The target, a DUF1353 domain-containing protein from Halomonadaceae: MEYGEFVGEVVTTWLVERESRDRLMRLEADFIYRDPQGREWLAPKGRTVNGASIPSFLWGPVFGSPYLGNFRRASVVHDIAEEDRERSSRDVHRMFFYAMRCDDTEPWLAGVIYAAVRVFGEKWGTPQSVAMPPTQDNIAAFLEMVHSSEFTGKDALDDLDSLLEDFMGRRMER

The starting binder, a 65-residue minibinder: MKEISKILKSEIKVLKDQISKLEKEEYKVIEDTGDTEEIQKLAKKVFQKQSIIIIILKFIKKLEQ

Here is the predicted structure of the unmutated complex.
Amino acid sequence: MEYGEFVGEVVTTWLVERESRDRLMRLEADFIYRDPQGREWLAPKGRTVNGASIPSFLWGPVFGSPYLGNFRRASVVHDIAEEDRERSSRDVHRMFFYAMRCDDTEPWLAGVIYAAVRVFGEKWGTPQSVAMPPTQDNIAAFLEMVHSSEFTGKDALDDLDSLLEDFMGRRMER
Amino acid sequence: MKEISKILKSEIKVLKDQISKLEKEEYKVIEDTGDTEEIQKLAKKVFQKQSIIIIILKFIKKLEQ
């Protein structure tokens, strides 16, 4: 497949949970995503995931849990990779985009989710990188940007990255 | 100020009603066909309307300061 492939099944046990959008699941089998570059991204048996790596303003009452859509498999491997931090945040978030597209997540939706983790997610691998704080003003500006004609173009990651770098750069000047 | 804020809150209620209808339609498509393209089309519409709600809420907060 153009966007890599998944190996294995996501087999989970729901753990006892509070009434909230945070759902804690334990993996009951190894699960792997192979990206288009041939790298393997392992979600090992016994690990737990809860969707904490995706900014919560995207997954309010309207969108539900990130584990209920056709990007569920991508979210599992992304959560593990973000917790482990064995690869840079740039590599982890770009993998997330490809994994979502591998499961046929619509290109604009995959772009929006990718943009959110890129802009608001924690950064590592570069000690001076700082995530954009999810203030009401920053969230509103982000939402305006992802609905703009400049963003709704093609699903090429390099074009998205250039636009996101410009967006973050302008907000830092303010 | 009070009149504009009241109008905007009314618009949010309309958007929430529209979102509820779209979510019900989405669940029906899941149950009936599982058509991934239609499901994602409906999810996009929901996200667009939720984005408008969030932007309106920011504006209301500024008006009521």

The site was a largely helical face of the target. Leu58, Val62, Phe63, Trp108, Leu109, Val112 and Leu143 gave it a hydrophobic character, and polar residues included Asp104, Glu106, Gln136, Asp137, Glu144 and His147. Every structure and outcome here was computed, so the effects are plausible predictions that no experiment has checked.

All mutations were in the binder, and each mutant was built on and compared with the best so far, the working design. The starting binder had no reliable placement on the target.

## Mutant 1

Glu23Phe in the first helix came with Gln40Glu and Lys44Gln in the second; none of these positions had a defined partner. The mutant was predicted to diminish binding and was dropped. It too lacked a reliable placement, so no contact explained the loss.

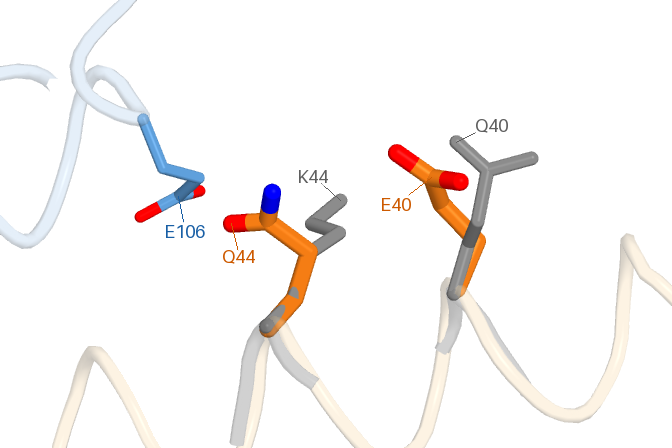
Gln40Glu and Lys44Gln near target Glu106, with the old binder overlaid on the new pose; old side chains are gray, new ones orange and target residues blue. Here and below, any dashes link polar atoms that lie close in one sampled model; the text goes by what most predictions agree on, which may be fewer bonds.

## Mutant 2

Ala43Lys and Ser51Pro changed the second helix, again with no established contacts. Together they were predicted to diminish binding and were discarded. The placement stayed uncertain, and proline, lacking a backbone amide hydrogen, may have disturbed the helix.

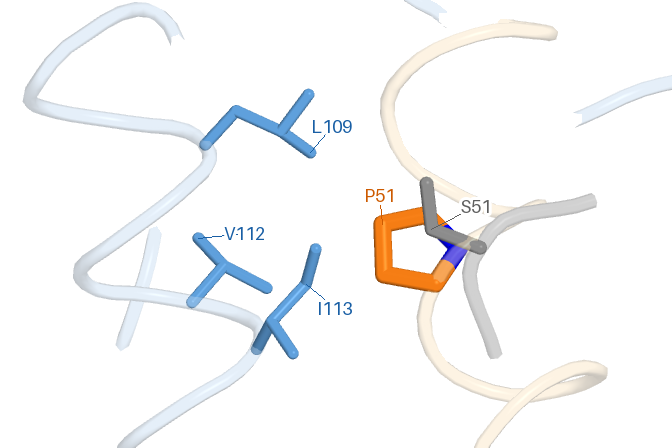
Ser51Pro with target Leu109, Val112 and Ile113, the old binder overlaid on the new pose.

## Mutant 3

Gln50Tyr and Ile54Val altered positions a turn apart on the second helix, neither with a known partner. The pair was predicted to boost binding and became the working design. The binder now had a defined position, with Tyr50 against target Val62 and Val54 against Ala140 and Leu143. An aromatic ring beside a compact aliphatic side chain probably suited this hydrophobic surface, though their contributions could not be separated.

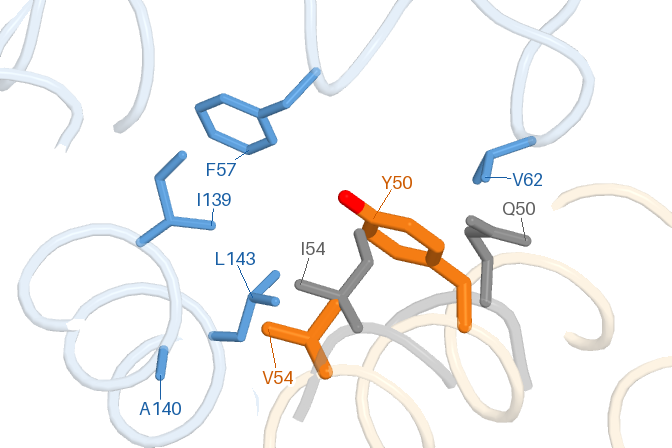
Gln50Tyr and Ile54Val with target Phe57, Val62, Ala140 and Leu143.

## Mutant 4

Lys44Phe replaced a lysine that lay against target Trp108 and Leu109 and formed a salt bridge with Glu106. Leu57Lys replaced a residue that only grazed Gln136. The model predicted diminished binding, and neither was kept. The docking became uncertain, perhaps because phenylalanine could not pair with the acid.

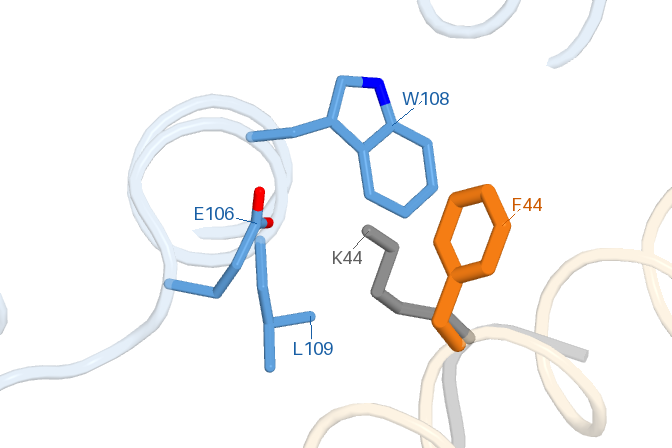
Lys44Phe with target Glu106, Trp108 and Leu109.

## Mutant 5

Gln40Asn shortened a side chain that hydrogen-bonded to the target backbone at Asp104 and Glu106, while Lys58Val changed one resting on Ala140. This combination was predicted to diminish binding and was set aside. No clear placement remained; asparagine keeps the amide but may have fallen short of the loop.

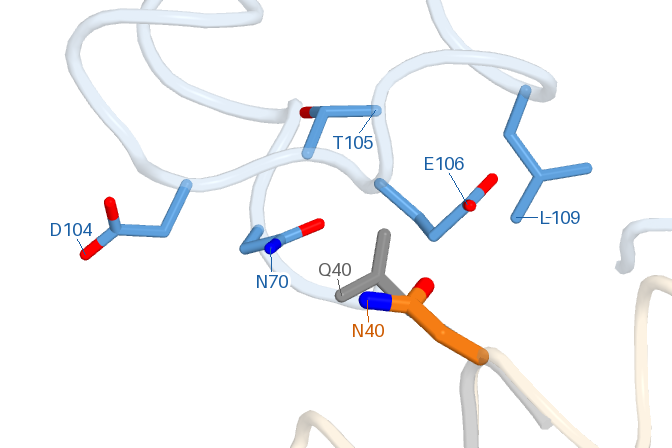
Gln40Asn on the earlier pose, with target Asp104, Thr105 and Glu106.

## Mutant 6

Ile55Tyr and Lys61Leu replaced residues that leaned on target Glu144 and brushed Gln136, respectively. A large drop in binding was predicted, so the working design stood. The complex lost its definition. Tyrosine may have been too bulky, or leucine ill suited to polar surroundings.

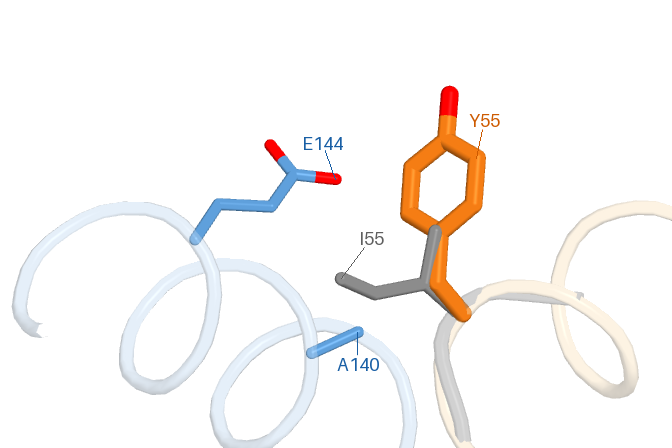
Ile55Tyr on the earlier pose, with target Ala140 and Glu144.

## Mutant 7

Ala43Trp enlarged a residue touching target Phe63, and Tyr50Met removed the ring lying on Val62. They were predicted to diminish binding and went no further. With no dependable structure, crowding at 43 and poorer packing at 50 were both possible causes.

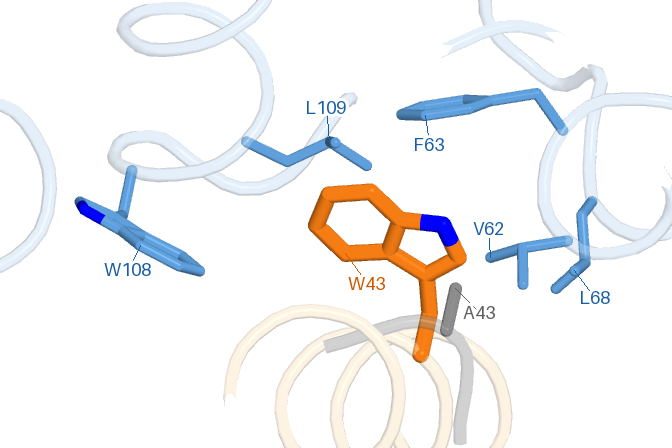
Ala43Trp with target Val62, Phe63 and Trp108.

## Mutant 8

Ala43Leu added bulk against target Phe63, while Lys58Ala trimmed the side chain on Ala140. Predicted binding diminished, and the pair was rejected. The binder no longer settled in one place, possibly because position 43 had little room even for a hydrophobic group.

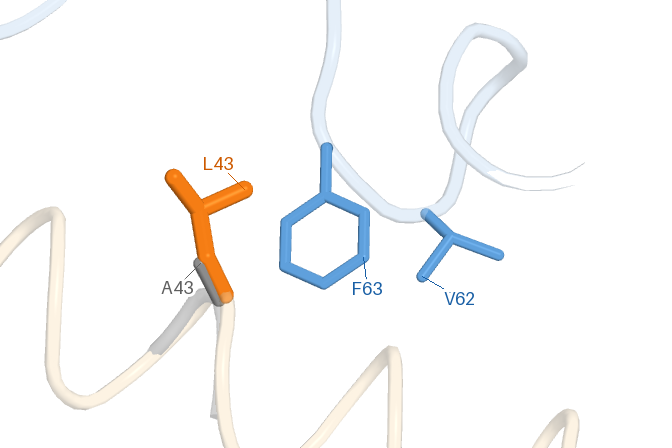
Ala43Leu on the earlier pose, with target Val62 and Phe63.

## Mutant 9

Gln40Met removed the amide bonded to the target's Asp104–Glu106 loop, and Val54Asn put an amide where valine met Ala140 and Leu143. The mutant was predicted to diminish binding sharply and was dropped. Its placement was unreliable. Each mutation plausibly mismatched its surroundings, one giving up hydrogen bonds and the other burying a polar group.

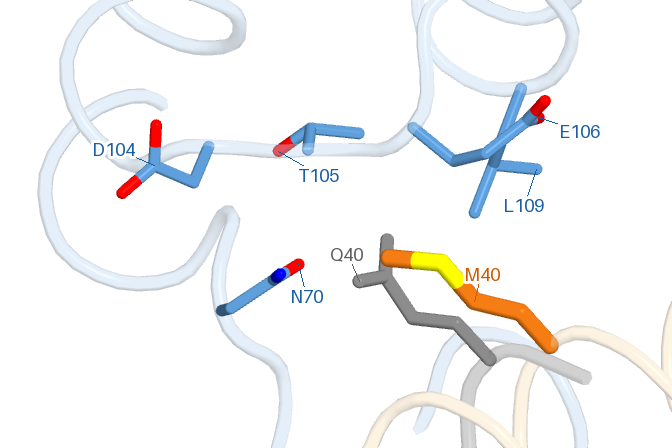
Gln40Met with target Asp104, Glu106 and Leu109.

## Mutant 10

Val46Phe and Lys61Tyr introduced rings where the binder had contacted target Val62 and skimmed Gln136. Binding was predicted to diminish greatly, and both were discarded. No firm docking emerged; phenylalanine may have overfilled the space beside Val62, and tyrosine removed a positive charge near target Asp137.

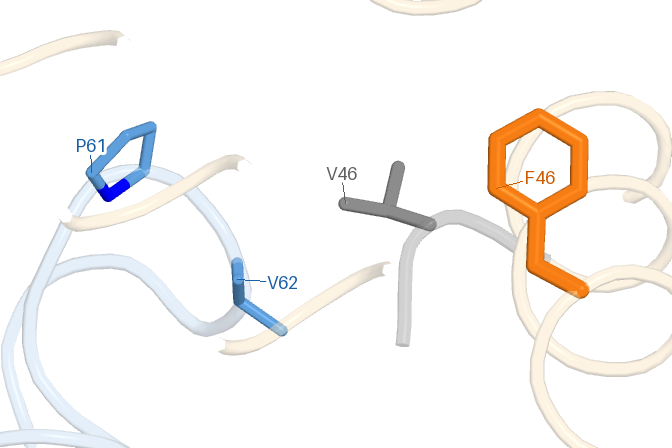
Val46Phe on the earlier pose, with target Pro61 and Val62.

## Mutant 11

Val46Leu and Lys58Arg changed the residues on target Val62 and Ala140. Ser51Ala removed a hydroxyl bonded to His147 from a residue also touching Leu143. Conservative as they looked, the three were predicted to diminish binding markedly and were not retained. The placement became uncertain, with the missing hydroxyl only one candidate cause.

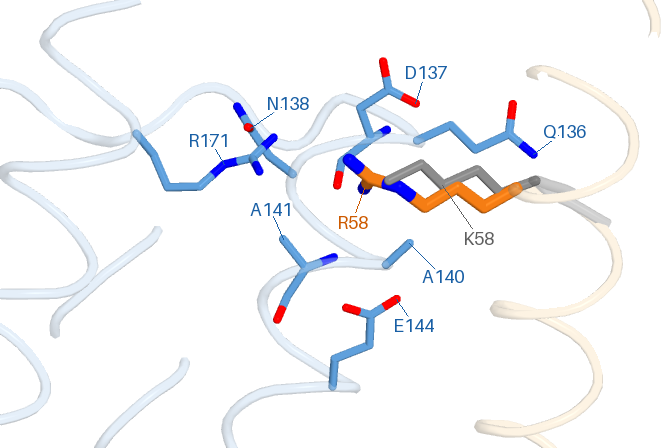
Lys58Arg on the earlier pose, with target Asp137, Ala140 and Glu144.

## Mutant 12

Glu23Phe changed a first-helix residue against target Pro61, and Tyr50Lys replaced the ring on Val62. The prediction was diminished binding, leaving the working design unchanged. The interface was no longer well defined, and a charged, flexible lysine was probably a poor substitute on that nonpolar patch.

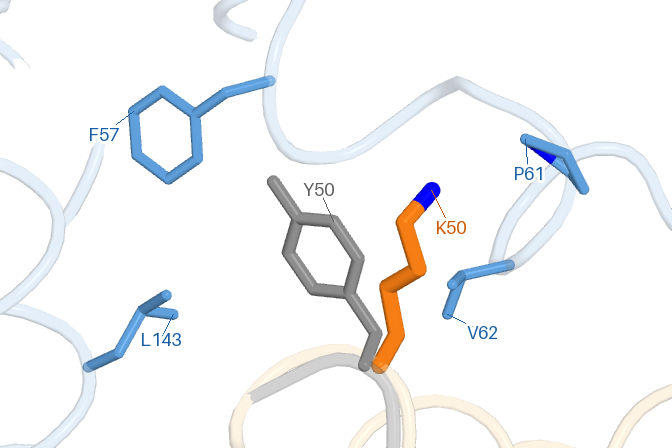
Tyr50Lys with target Phe57, Pro61, Val62 and Leu143.

## Mutant 13

Tyr50Phe kept the ring on target Val62 but removed its hydroxyl; Lys58Met took the charge from the residue on Ala140. These were predicted to diminish binding severely and were abandoned. No trustworthy placement survived, hinting that the hydroxyl, the charge or both mattered beyond simple packing.

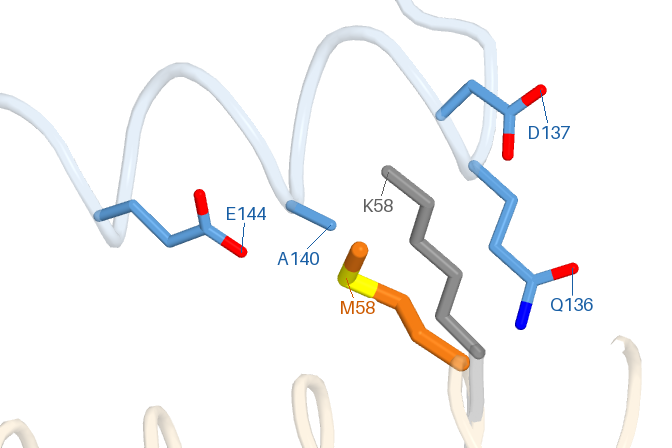
Lys58Met on the earlier pose, with target Asp137, Ala140 and Glu144.

## Mutant 14

Met1Asn changed the binder's first residue, which had no lasting contact. Gln48Asp altered a residue against target His147, and Lys61Arg one that just reached Gln136. The trio was predicted to boost binding greatly and became the working design.

Arg61 hydrogen-bonded to Gln136 and formed a salt bridge with Asp137, Asp48 hydrogen-bonded to His147, and Asn1 stayed uninvolved. Arginine's long reach and several hydrogen-bond donors probably helped, though no mutant tested it alone. The gain came despite binder Lys44 losing Glu106 and Leu109, suggesting that its salt bridge was dispensable.

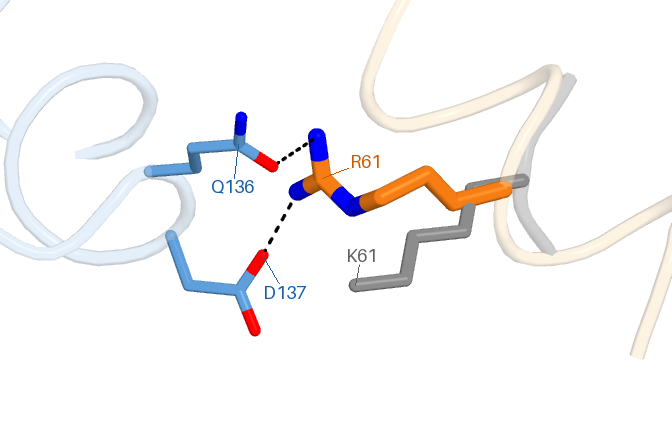
Lys61Arg with target Gln136 and Asp137.

## Mutant 15

Glu23Gln changed a residue grazing target Pro61 and Val62, and Val54Ile restored the original side chain at the contact with Ala140 and Leu143. Phe47Met replaced a ring nestled among Leu58, Val62, Phe63, Trp108, Val112, Leu143, Val146 and His147. A steep fall in binding was predicted, and none was kept. The docking became unreliable, likely because methionine filled that pocket less well, although the larger residue at 54 may have contributed.

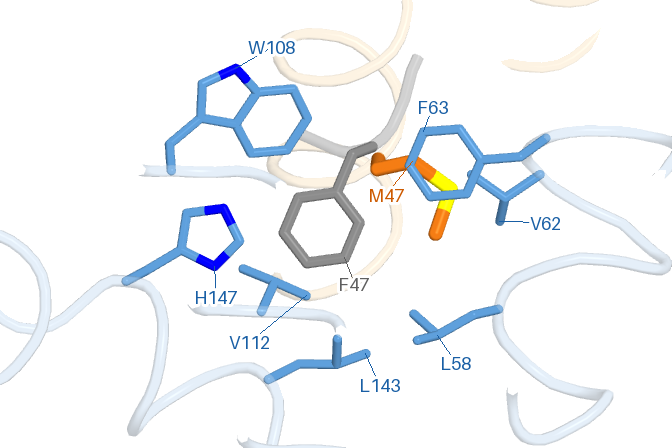
Phe47Met on the earlier pose, with target Leu58, Val62, Trp108 and Leu143.

## Mutant 16

Val46Trp enlarged the residue on target Val62, Asp48Ala removed the partner of His147, and Val54Pro changed the contact with Ala140 and Leu143. The set was predicted to diminish binding strongly and was rejected. It had no settled position; a mid-helix proline and excess bulk at 46 were plausible culprits.

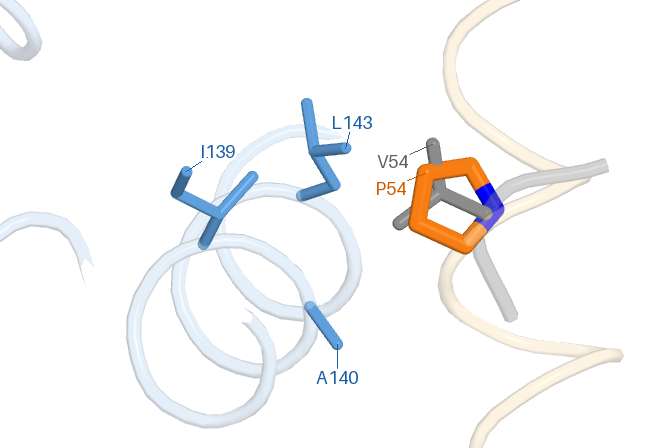
Val54Pro with target Ile139, Ala140 and Leu143.

## Mutant 17

Glu37Asp shortened a residue without a steady partner, and Ala43Ser added a hydroxyl against target Phe63. Predicted binding was essentially unchanged, so the working design stayed. Ser43 still touched Phe63, consistent with a need for smallness there. Asp37 sat near the like-charged Glu106, and target His147 exchanged its hydrogen bond with Asp48 for one with Ser51.

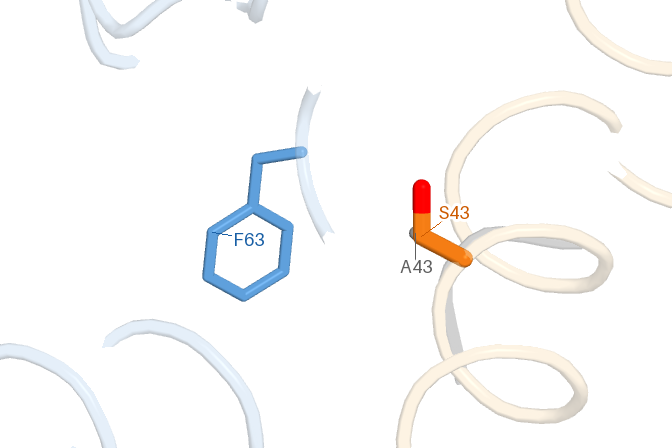
Ala43Ser with target Phe63.

## Mutant 18

Lys44Asn, Val46Pro and Lys58Arg replaced residues lying against target Trp108, Val62 and Ala140, respectively. The mutant was predicted to diminish binding substantially and was dropped. Its placement was unresolved. Proline probably strained the helix, which obscured the effects of the other two mutations.

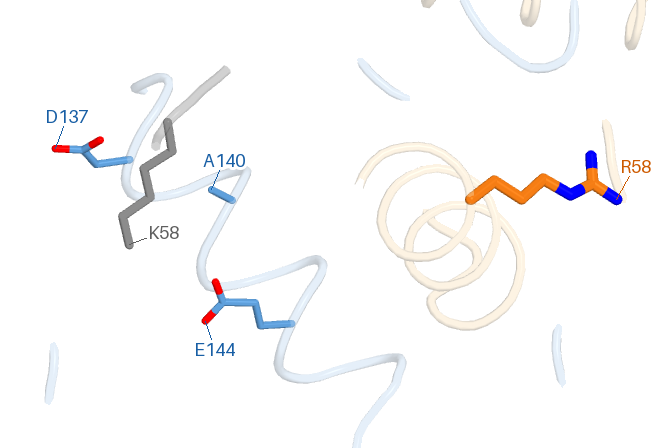
Lys58Arg on the earlier pose, with target Asp137, Ala140 and Glu144.

## Mutant 19

Glu26Arg in the first helix and Leu57Gln in the second changed residues with no persistent target contact. They were predicted to boost binding and were carried forward. Arg26 hydrogen-bonded to the backbone of target Phe63, while Gln57 remained free. Binder Ile39 now met Leu68, Ala43 met Trp108, and Ser51 took over the His147 hydrogen bond from Asp48. Arginine may have helped secure the first helix, though a contribution from Gln57 could not be excluded.

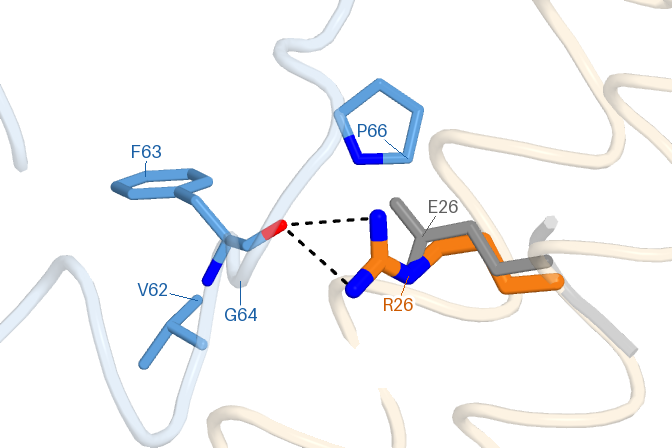
Glu26Arg with target Val62, Phe63 and Gly64.

## The final design

Mutant 19 was the best overall, with a confidently modelled interface and far stronger predicted binding than the start. It carried Met1Asn, Glu26Arg, Gln48Asp, Gln50Tyr, Ile54Val, Leu57Gln and Lys61Arg.

Its sequence: NKEISKILKSEIKVLKDQISKLEKERYKVIEDTGDTEEIQKLAKKVFDKYSIIVIIQKFIRKLEQ

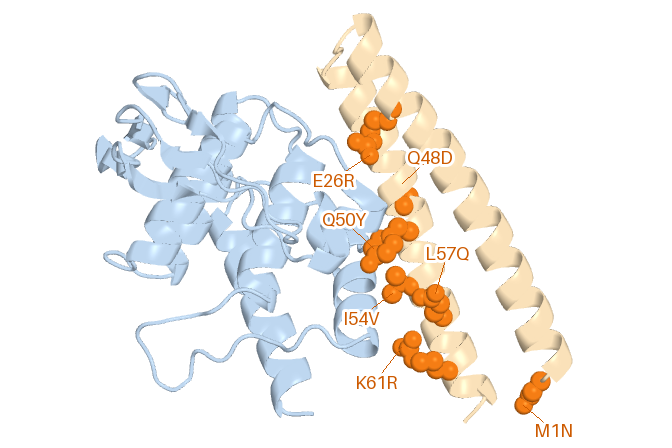
The final complex, with the target pale blue, the binder pale orange and side chains differing from the start as orange spheres.

## What the target wants

The predictions favored a hydrophobic center on the binder's second helix. Phe47 filled the pocket lined by target Leu58, Val62, Trp108 and Leu143, and a compact Val54 met Ala140 and Leu143. Tyr50 covered Pro61, Val62 and Leu143 while hydrogen-bonding to the Phe57 backbone, so both its ring and its hydroxyl appeared useful.

Around that center, they favored long polar side chains: Gln40 for the target's Asp104–Glu106 backbone, Arg26 for the Phe63 backbone, Arg61 for Gln136 and Asp137, and Lys58, which ultimately formed a salt bridge with Glu144. Binder Ser51 supplied a small partner for His147, while Lys44 lay against Trp108 and Ile55 against Glu144.

The predictions disfavored anything larger than alanine or serine at binder position 43, added bulk at 46, proline in the second helix, leucine or tyrosine at 61, and replacing Tyr50 or Lys58, even conservatively. Because mutations always came in groups, these preferences remained inferences.